Designing a minibinder for a deazaflavin-dependent oxidoreductase

This site asks one small protein to satisfy several kinds of chemistry at once. The target, a nitroreductase family deazaflavin-dependent oxidoreductase from Microbacteriaceae, presents helices that mix greasy side chains with lysines and arginines, next to strands and loops rich in hydrogen-bonding groups. A binder has to cover the nonpolar surface without stranding polar atoms away from water.

Target sequence: MPMGRIKRGWLAFIKGGLNRATAASARSGVGPFALIRTTGRKSGRTFETPLVLAPVAGGFVCELTYGDGVNWYRNLVAAARRGDDGPIGFVEHRGREHPIDRIVPVPPEAGLAAFGGVRALILRALRRREFRFLHVVGGPDPRAVRGLPPL

Starting binder, 71 residues in four helices and a tail: MTEKEFEKFKKRMKKYPKFRKKLKEIYKRNGTEKEYAKLMADVVDDPDLLDFVLDFMQYDEAFLDDDDFDF

The two are predicted to dock like this:
Amino acid sequence: MPMGRIKRGWLAFIKGGLNRATAASARSGVGPFALIRTTGRKSGRTFETPLVLAPVAGGFVCELTYGDGVNWYRNLVAAARRGDDGPIGFVEHRGREHPIDRIVPVPPEAGLAAFGGVRALILRALRRREFRFLHVVGGPDPRAVRGLPPL
Amino acid sequence: MTEKEFEKFKKRMKKYPKFRKKLKEIYKRNGTEKEYAKLMADVVDDPDLLDFVLDFMQYDEAFLDDDDFDF
Repeated sequence: MPMGRIKRGWLAFIKGGLNRATAASARSGVGPFALIRTTGRKSGRTFETPLVLAPVAGGFVCELTYGDGVNWYRNLVAAARRGDDGPIGFVEHRGREHPIDRIVPVPPEAGLAAFGGVRALILRALRRREFRFLHVVGGPDPRAVRGLPPL
Repeated sequence: MTEKEFEKFKKRMKKYPKFRKKLKEIYKRNGTEKEYAKLMADVVDDPDLLDFVLDFMQYDEAFLDDDDFDF
């Protein structure tokens, strides 16, 4: 085994505990987390990924800590490319479900502005530059974030 | 997750002993959704802890292979 039994127990506790805690935050509206629900591009199963999103007019801004190779993002892009008439995914934020119909790149300065405050300072210090806008079905044009493309 | 990556996250988690203790207690007793949500209010007040939780959760998700076969 590459890890000992105690290390595997620690990892199981952290994964299990944090999964429950972040999902609880998103569903209850207590704490900072949202969930993004995507359909697996190969399996067809539903996946839920905790994120901190910046609410803006018309939707949400997110940051891709590990770039565009992450599974939730690839699942969302695959749904968009299929061109189906439904939503490409869903965001649960503060206990409310928001169907998403579009995802587009956001310039780094617009992404940082959407987060604002201490979060923007941290993201800037960490040199985070990969932001995306998630449009909520029926949402207005984004007006709180400069540089977002018109819908 | 590799041993190297595990040690990285374990070391970072040592910076948050109160959060770790509370999370472990809730997890071990199969605590309620309300207990877990209340714990996340502490995360809101600590930007470094928030960044740790996000980094860990996004890293784990990025390298899960549940959409792919491992063969």

All structures and binding effects described here come from computer prediction, and none from a laboratory test. Each design alters the running best, which at first is the starting binder.

Introduced into the running best, F9E produces a predicted loss in binding to the target and is dropped. The binder's Phe9, in helix 1, only grazes target Trp10 and Tyr66, and glutamate finds no lasting partner. Binder Val44 and Leu50 also lose contacts with target Gly31 and Pro32, so the ring may help support the binder's shape.

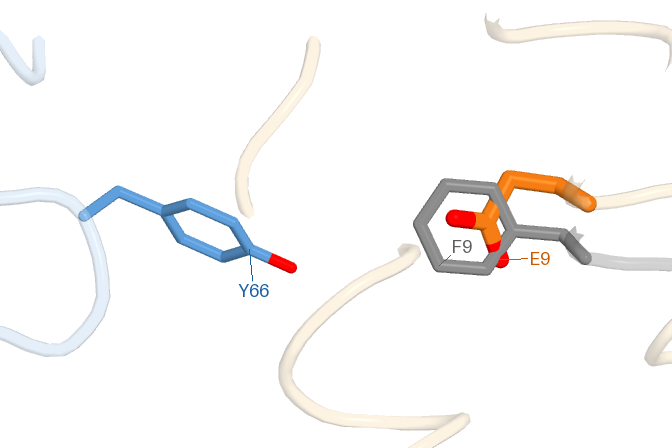
F9E beside target Tyr66, with the old side chain in gray, the new one in orange and target residues in blue. Here and below, any dashes link polar atoms that lie close in one sampled model; the text counts only contacts that most of the models share.

Put simply, V53I makes this binder stick to the target more tightly in the model, and it becomes the running best. Both side chains at this helix 4 position rest on target Leu18 and Phe33, and isoleucine's extra carbon probably fills the nonpolar space better. Binder Gln58 gives up a hydrogen bond to target Thr65 and gains one to the Pro50 backbone, while binder Glu61 gains one to the target Trp72 backbone.

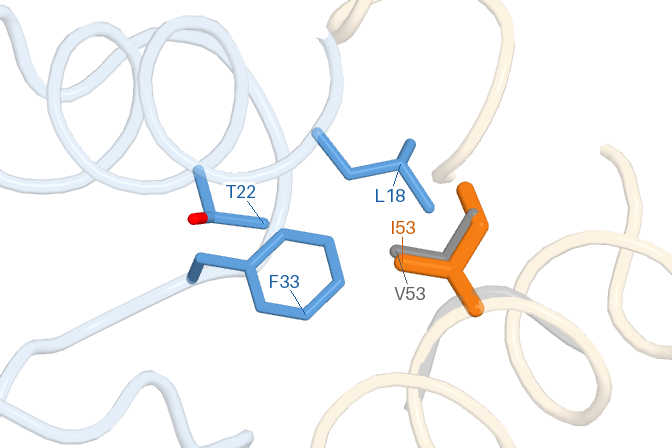
V53I with target Leu18, Thr22 and Phe33.

Change: L50W. Predicted effect on the binder's hold on the target: neither tighter nor looser. Binder Leu50, in helix 4, lies against target Pro32, Phe33 and Val52, whereas tryptophan keeps only Pro32. Its broad ring may make up for the lost partners, but the added bulk brings no benefit and leucine stays.

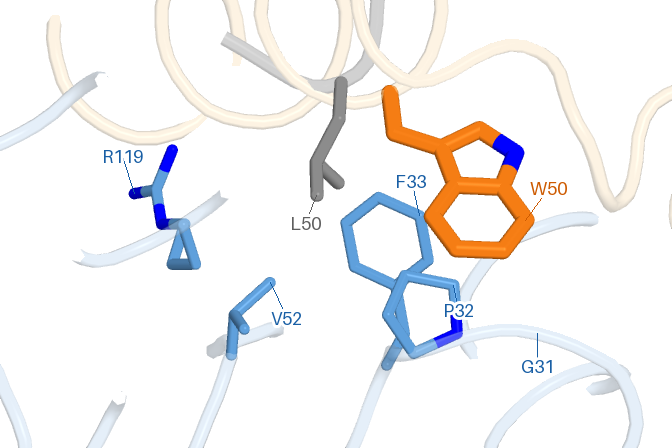
L50W with target Gly31, Pro32, Phe33, Val52 and Arg119.

Introduced together, L23I, Y27V, A37G and L54V produce a predicted loss in binding and are discarded. In binder helix 2, Ile23 loses target Phe13, and Val27 gives up tyrosine's contacts with target Gly16 and Gly17 and its hydrogen bond to the Ala12 backbone. Binder Gly37 only brushes target Ala24, and binder Val54 no longer reaches target Leu51. Thinner packing is a plausible cause, though no single change can be blamed.

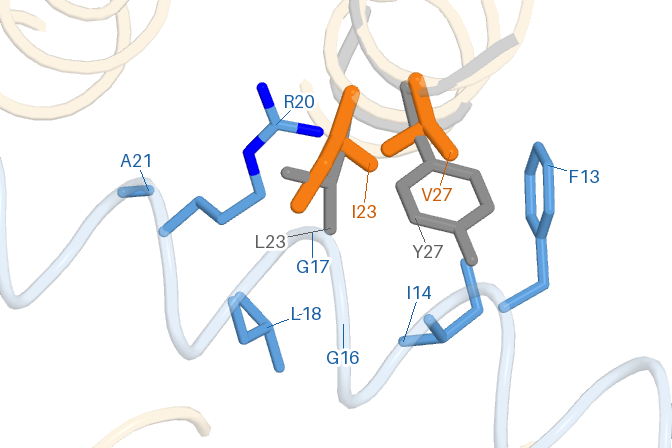
L23I and Y27V with target Phe13, Ile14, Gly16, Gly17, Leu18, Arg20 and Ala21.

Put simply, M57I is expected to leave this binder sticking just as before, and it is not kept. The flexible Met57 in binder helix 4 reaches target Leu18, Asn19 and Pro50, while the branched isoleucine touches only Pro50. The contacts do not explain why that loss is tolerated.

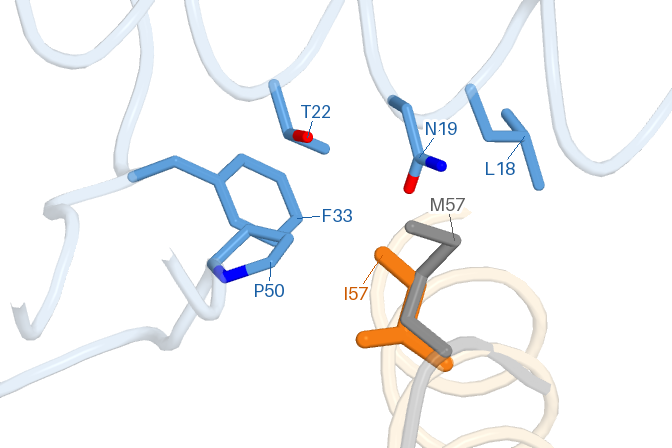
M57I with target Leu18, Asn19, Thr22, Phe33 and Pro50.

Change: P47V. Modelled effect on the binder's hold: neither tighter nor looser. Proline and valine, early in binder helix 4, both sit against target Val118 and Ile122. Either compact nonpolar side chain seems to suit this patch, and proline stays.

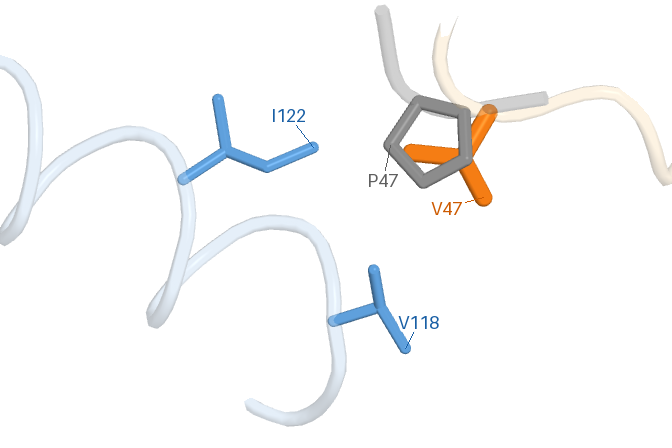
P47V with target Val118 and Ile122.

Introduced into the running best, K10V, Y27D, Y36L and I53S produce a large predicted loss in binding and are dropped. Binder Val10 still touches target Trp10, and binder Leu36 still touches target Arg20 and Ala21. Binder Asp27 forms a salt bridge with target Arg20 but loses Phe13, and the small, polar Ser53 lets go of target Leu18 and Phe33. The whole binder shifts on the target. Stripping nonpolar surface from positions 27 and 53 is a likely cause, although neither change is tested alone.

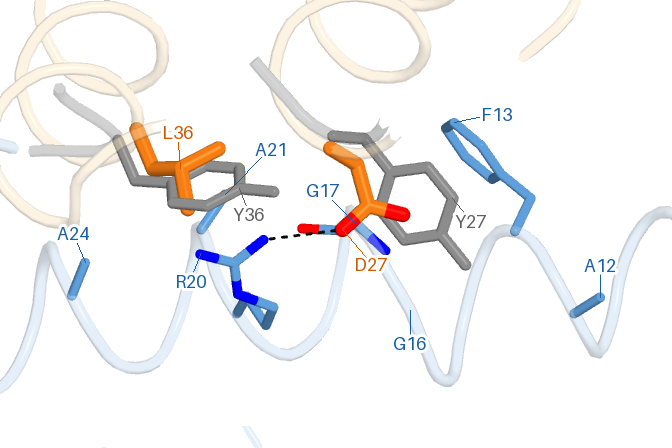
Y27D and Y36L with target Ala12, Phe13, Gly16, Gly17, Arg20, Ala21 and Ala24.

Put simply, E61D is predicted to make this binder stick more tightly, and it is carried forward. Late in binder helix 4, both acids touch target Thr49 and Asn71 and hydrogen bond to the backbone of Asn71 and Trp72. Aspartate drops only the packing against Trp72. Being a carbon shorter, it may hold the same bonds with less strain or less loss of flexibility.

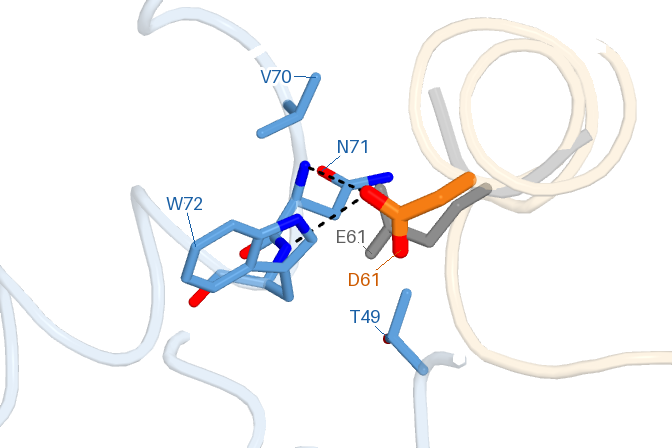
E61D with target Thr49, Val70, Asn71 and Trp72.

Changes: V44A, D51F, F56M and D60M. Predicted effect on the binder's hold: tighter, so all four join the running best. In helix 4, binder Asp51 hardly meets the target, whereas Phe51 lies against target Arg119, Ile122 and Leu123. Binder Ala44, in helix 3, touches target Pro32 where valine touched Gly31. Binder Met56 keeps only target Leu18 from phenylalanine's wider patch, and binder Met60 stays against target Lys15 without the former salt bridge. The new aromatic packing is an appealing explanation, but the credit belongs to the group.

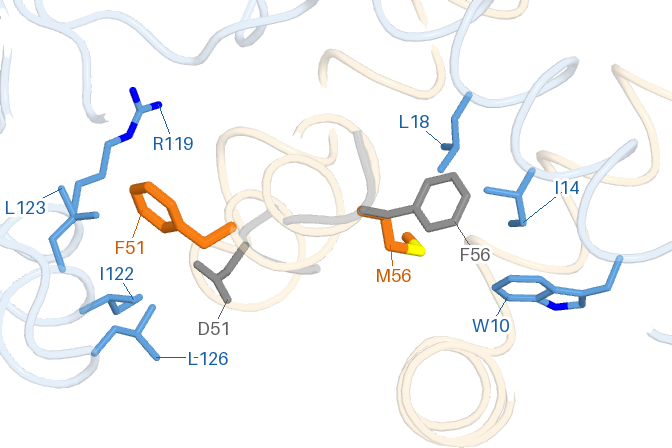
F56M and D51F with target Trp10, Ile14, Leu18, Arg119, Ile122, Leu123 and Leu126.

Introduced together, L23Y, M40Y, D61F and D65Y produce a large predicted loss in binding and are discarded. The model cannot place this binder reliably, so its contacts are unknown. Beforehand, binder Leu23 and Met40 fit against the target helix around Gly17 and Ala21, binder Asp61 bonds to the target backbone, and binder Asp65 pairs with target Lys15. Bulky rings could crowd the first two sites, and they remove the charge from the other two.

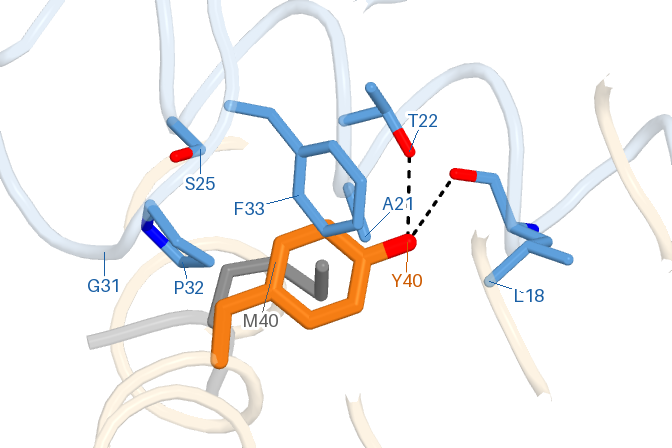
M40Y with target Leu18, Ala21, Thr22, Ser25, Gly31, Pro32 and Phe33.

Put simply, F69Y leaves this binder sticking just as before in the model, and it is not kept. In the binder's tail, phenylalanine touches target Asn71, while tyrosine lies against target Leu11 and Lys15. Such an easy exchange of partners suggests a mobile tail with no strongly preferred site.

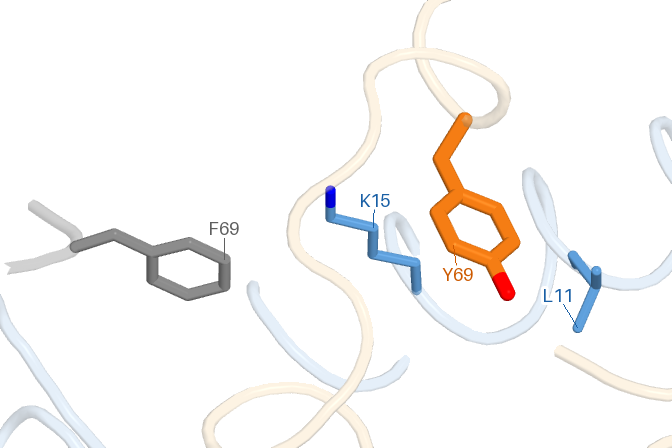
F69Y with target Leu11 and Lys15, the old binder laid onto the new pose.

Changes: E3Y, E7D, D55E and D67E. Computed effect on the binder's hold: neither tighter nor looser, and none is retained. Binder Asp7 gains a salt bridge with target Lys7. Binder Glu55 trades a hydrogen bond to target Tyr66 for a salt bridge with Arg128 and contact with Thr65. Binder Tyr3 and Glu67 only skim the surface. The new charge pairs may add little because water competes for them, or because losses at binder Met1 offset them.

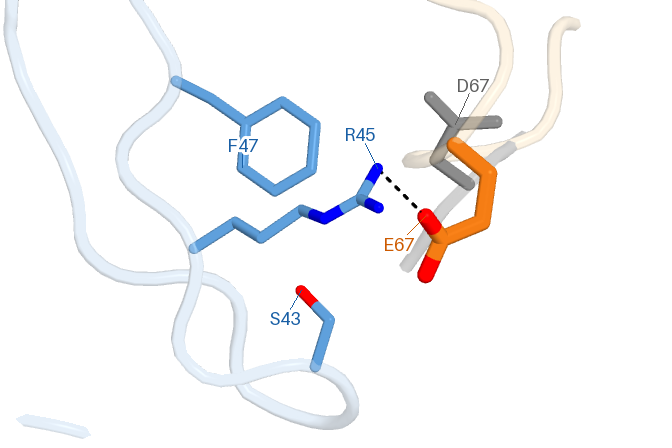
D67E with target Ser43, Arg45 and Phe47.

Introduced into the running best, M40Y, L50N, Q58L and F63M produce a large predicted loss in binding and are dropped. Binder Tyr40 keeps methionine's partners and adds target Pro32, but the polar Asn50 loses target Phe33, Val52 and Arg119. Binder Leu58 cannot make glutamine's hydrogen bonds to target Trp72 and the Pro50 backbone, and binder Met63 loses target Tyr66. Helix 4 thus gives up both packing and polar bonds, which may explain the result, though crowding by Tyr40 is also possible.

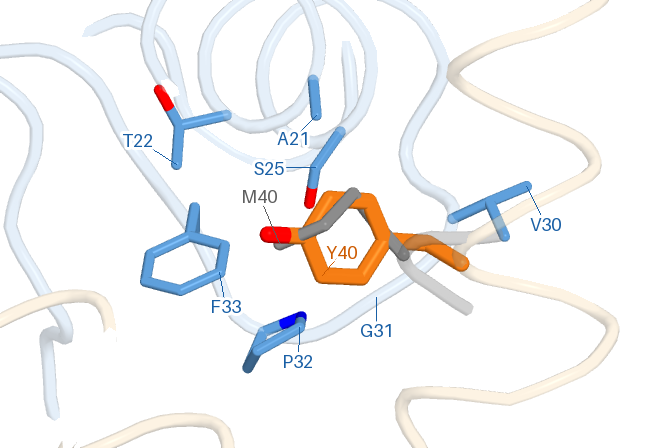
M40Y with target Ala21, Thr22, Ser25, Val30, Gly31, Pro32 and Phe33.

Put simply, E7K is predicted to leave this binder sticking just as before, so glutamate stays. Neither side chain at this helix 1 position has a lasting contact with the target, which probably explains why the charge can be reversed freely.

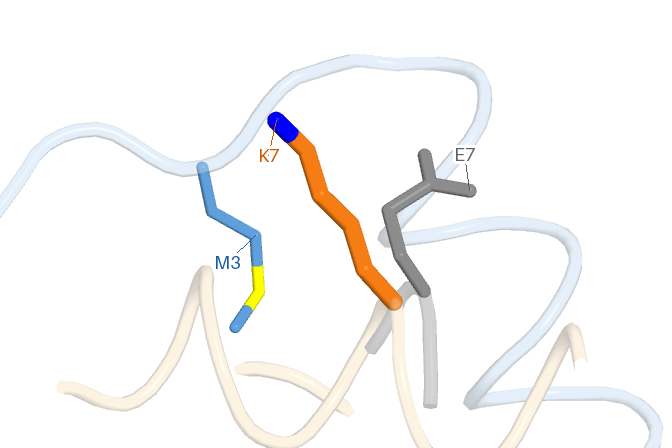
E7K near target Met3.

Changes: F51E, D55G, Q58G and D61E. Predicted effect on the binder's hold: much looser, and the set is discarded. Binder Glu51 makes a salt bridge with target Arg119 but loses Leu123. Binder Gly58 forfeits glutamine's hydrogen bonds, binder Gly55 meets target Tyr66 only through its backbone, and binder Glu61 loses target Thr49. The glycines may also weaken helix 4. Of these changes, only the choice at position 61 is tested separately, and that comparison also favors aspartate.

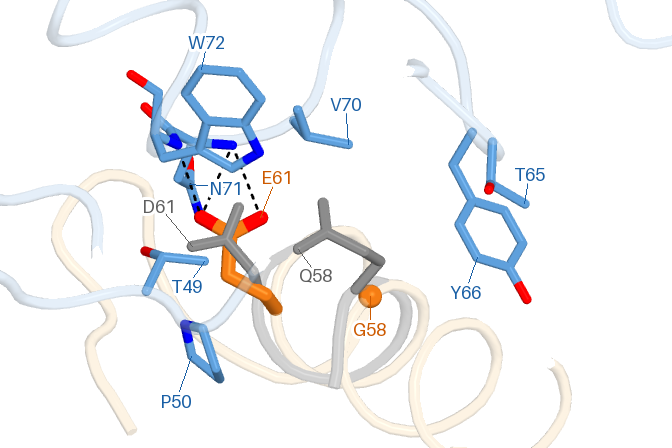
D61E and Q58G with target Thr49, Pro50, Thr65, Tyr66, Val70, Asn71 and Trp72.

Introduced into the running best, F71I produces no net change in predicted binding and is not kept. This residue ends the binder's tail, and neither side chain settles on the target, so its shape seems to matter little.

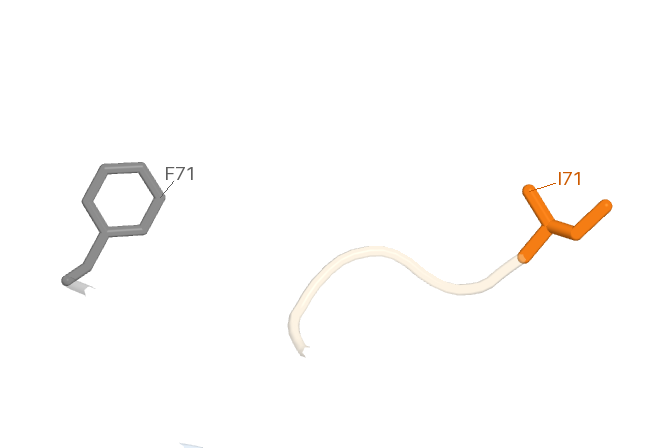
F71I, the old binder laid onto the new pose, with no target residue close enough to draw.

Put simply, K10M, F19I, A37K and F69E together make this binder stick less tightly in the model, and they are dropped. Binder Met10 loses target Trp10, binder Ile19 loses target Leu18, and binder Glu69 loses target Asn71. Binder Lys37 reaches to target Ser28 and Val30 in place of alanine's close contact with Ala24. Several small packing losses may add up, but their shares cannot be separated.

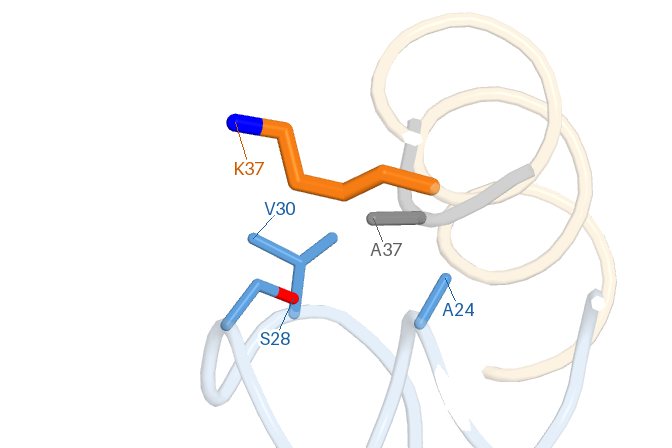
A37K with target Ala24, Ser28 and Val30.

The best design overall carries V44A, D51F, V53I, F56M, D60M and E61D. It is predicted to bind far better than the starting binder, and its interface is modelled with confidence.

Final sequence: MTEKEFEKFKKRMKKYPKFRKKLKEIYKRNGTEKEYAKLMADVADDPDLLFFILDMMQYMDAFLDDDDFDF

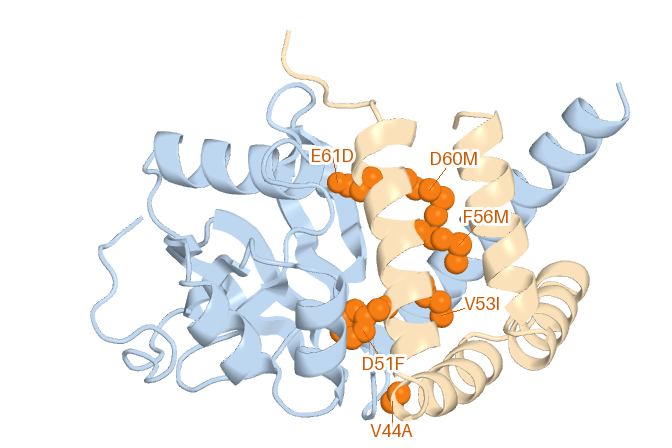
The final complex, with the target in pale blue, the binder in pale orange and the side chains that differ from the start as orange spheres.

The predictions favor a binder whose helix 4 is nonpolar early on and offers hydrogen bonds further along. Binder Leu50, Ile53 and Leu54 gather around target Phe33, and Phe51 covers target Ile122 and Leu123. Binder Gln58 bonds to target Pro50 and Trp72, and a short acid at 61 meets the backbone of target Asn71 and Trp72. On helices 2 and 3, the favored designs keep Leu23, Tyr27, Ala37 and Met40 against the target stretch from Phe13 to Ser25. Only Ile53 and Asp61 show predicted gains on their own, and most other preferences rest on grouped changes.

The predictions argue against putting small or polar residues into the nonpolar core, losing Gln58, placing glycines in the contact helices, adding several bulky rings at once, or replacing Phe9 with an acid. New salt bridges show no sign of making up for lost packing. Binder positions 7 and 71 appear permissive, and positions 47, 57 and 69 accept the similar side chains tried there.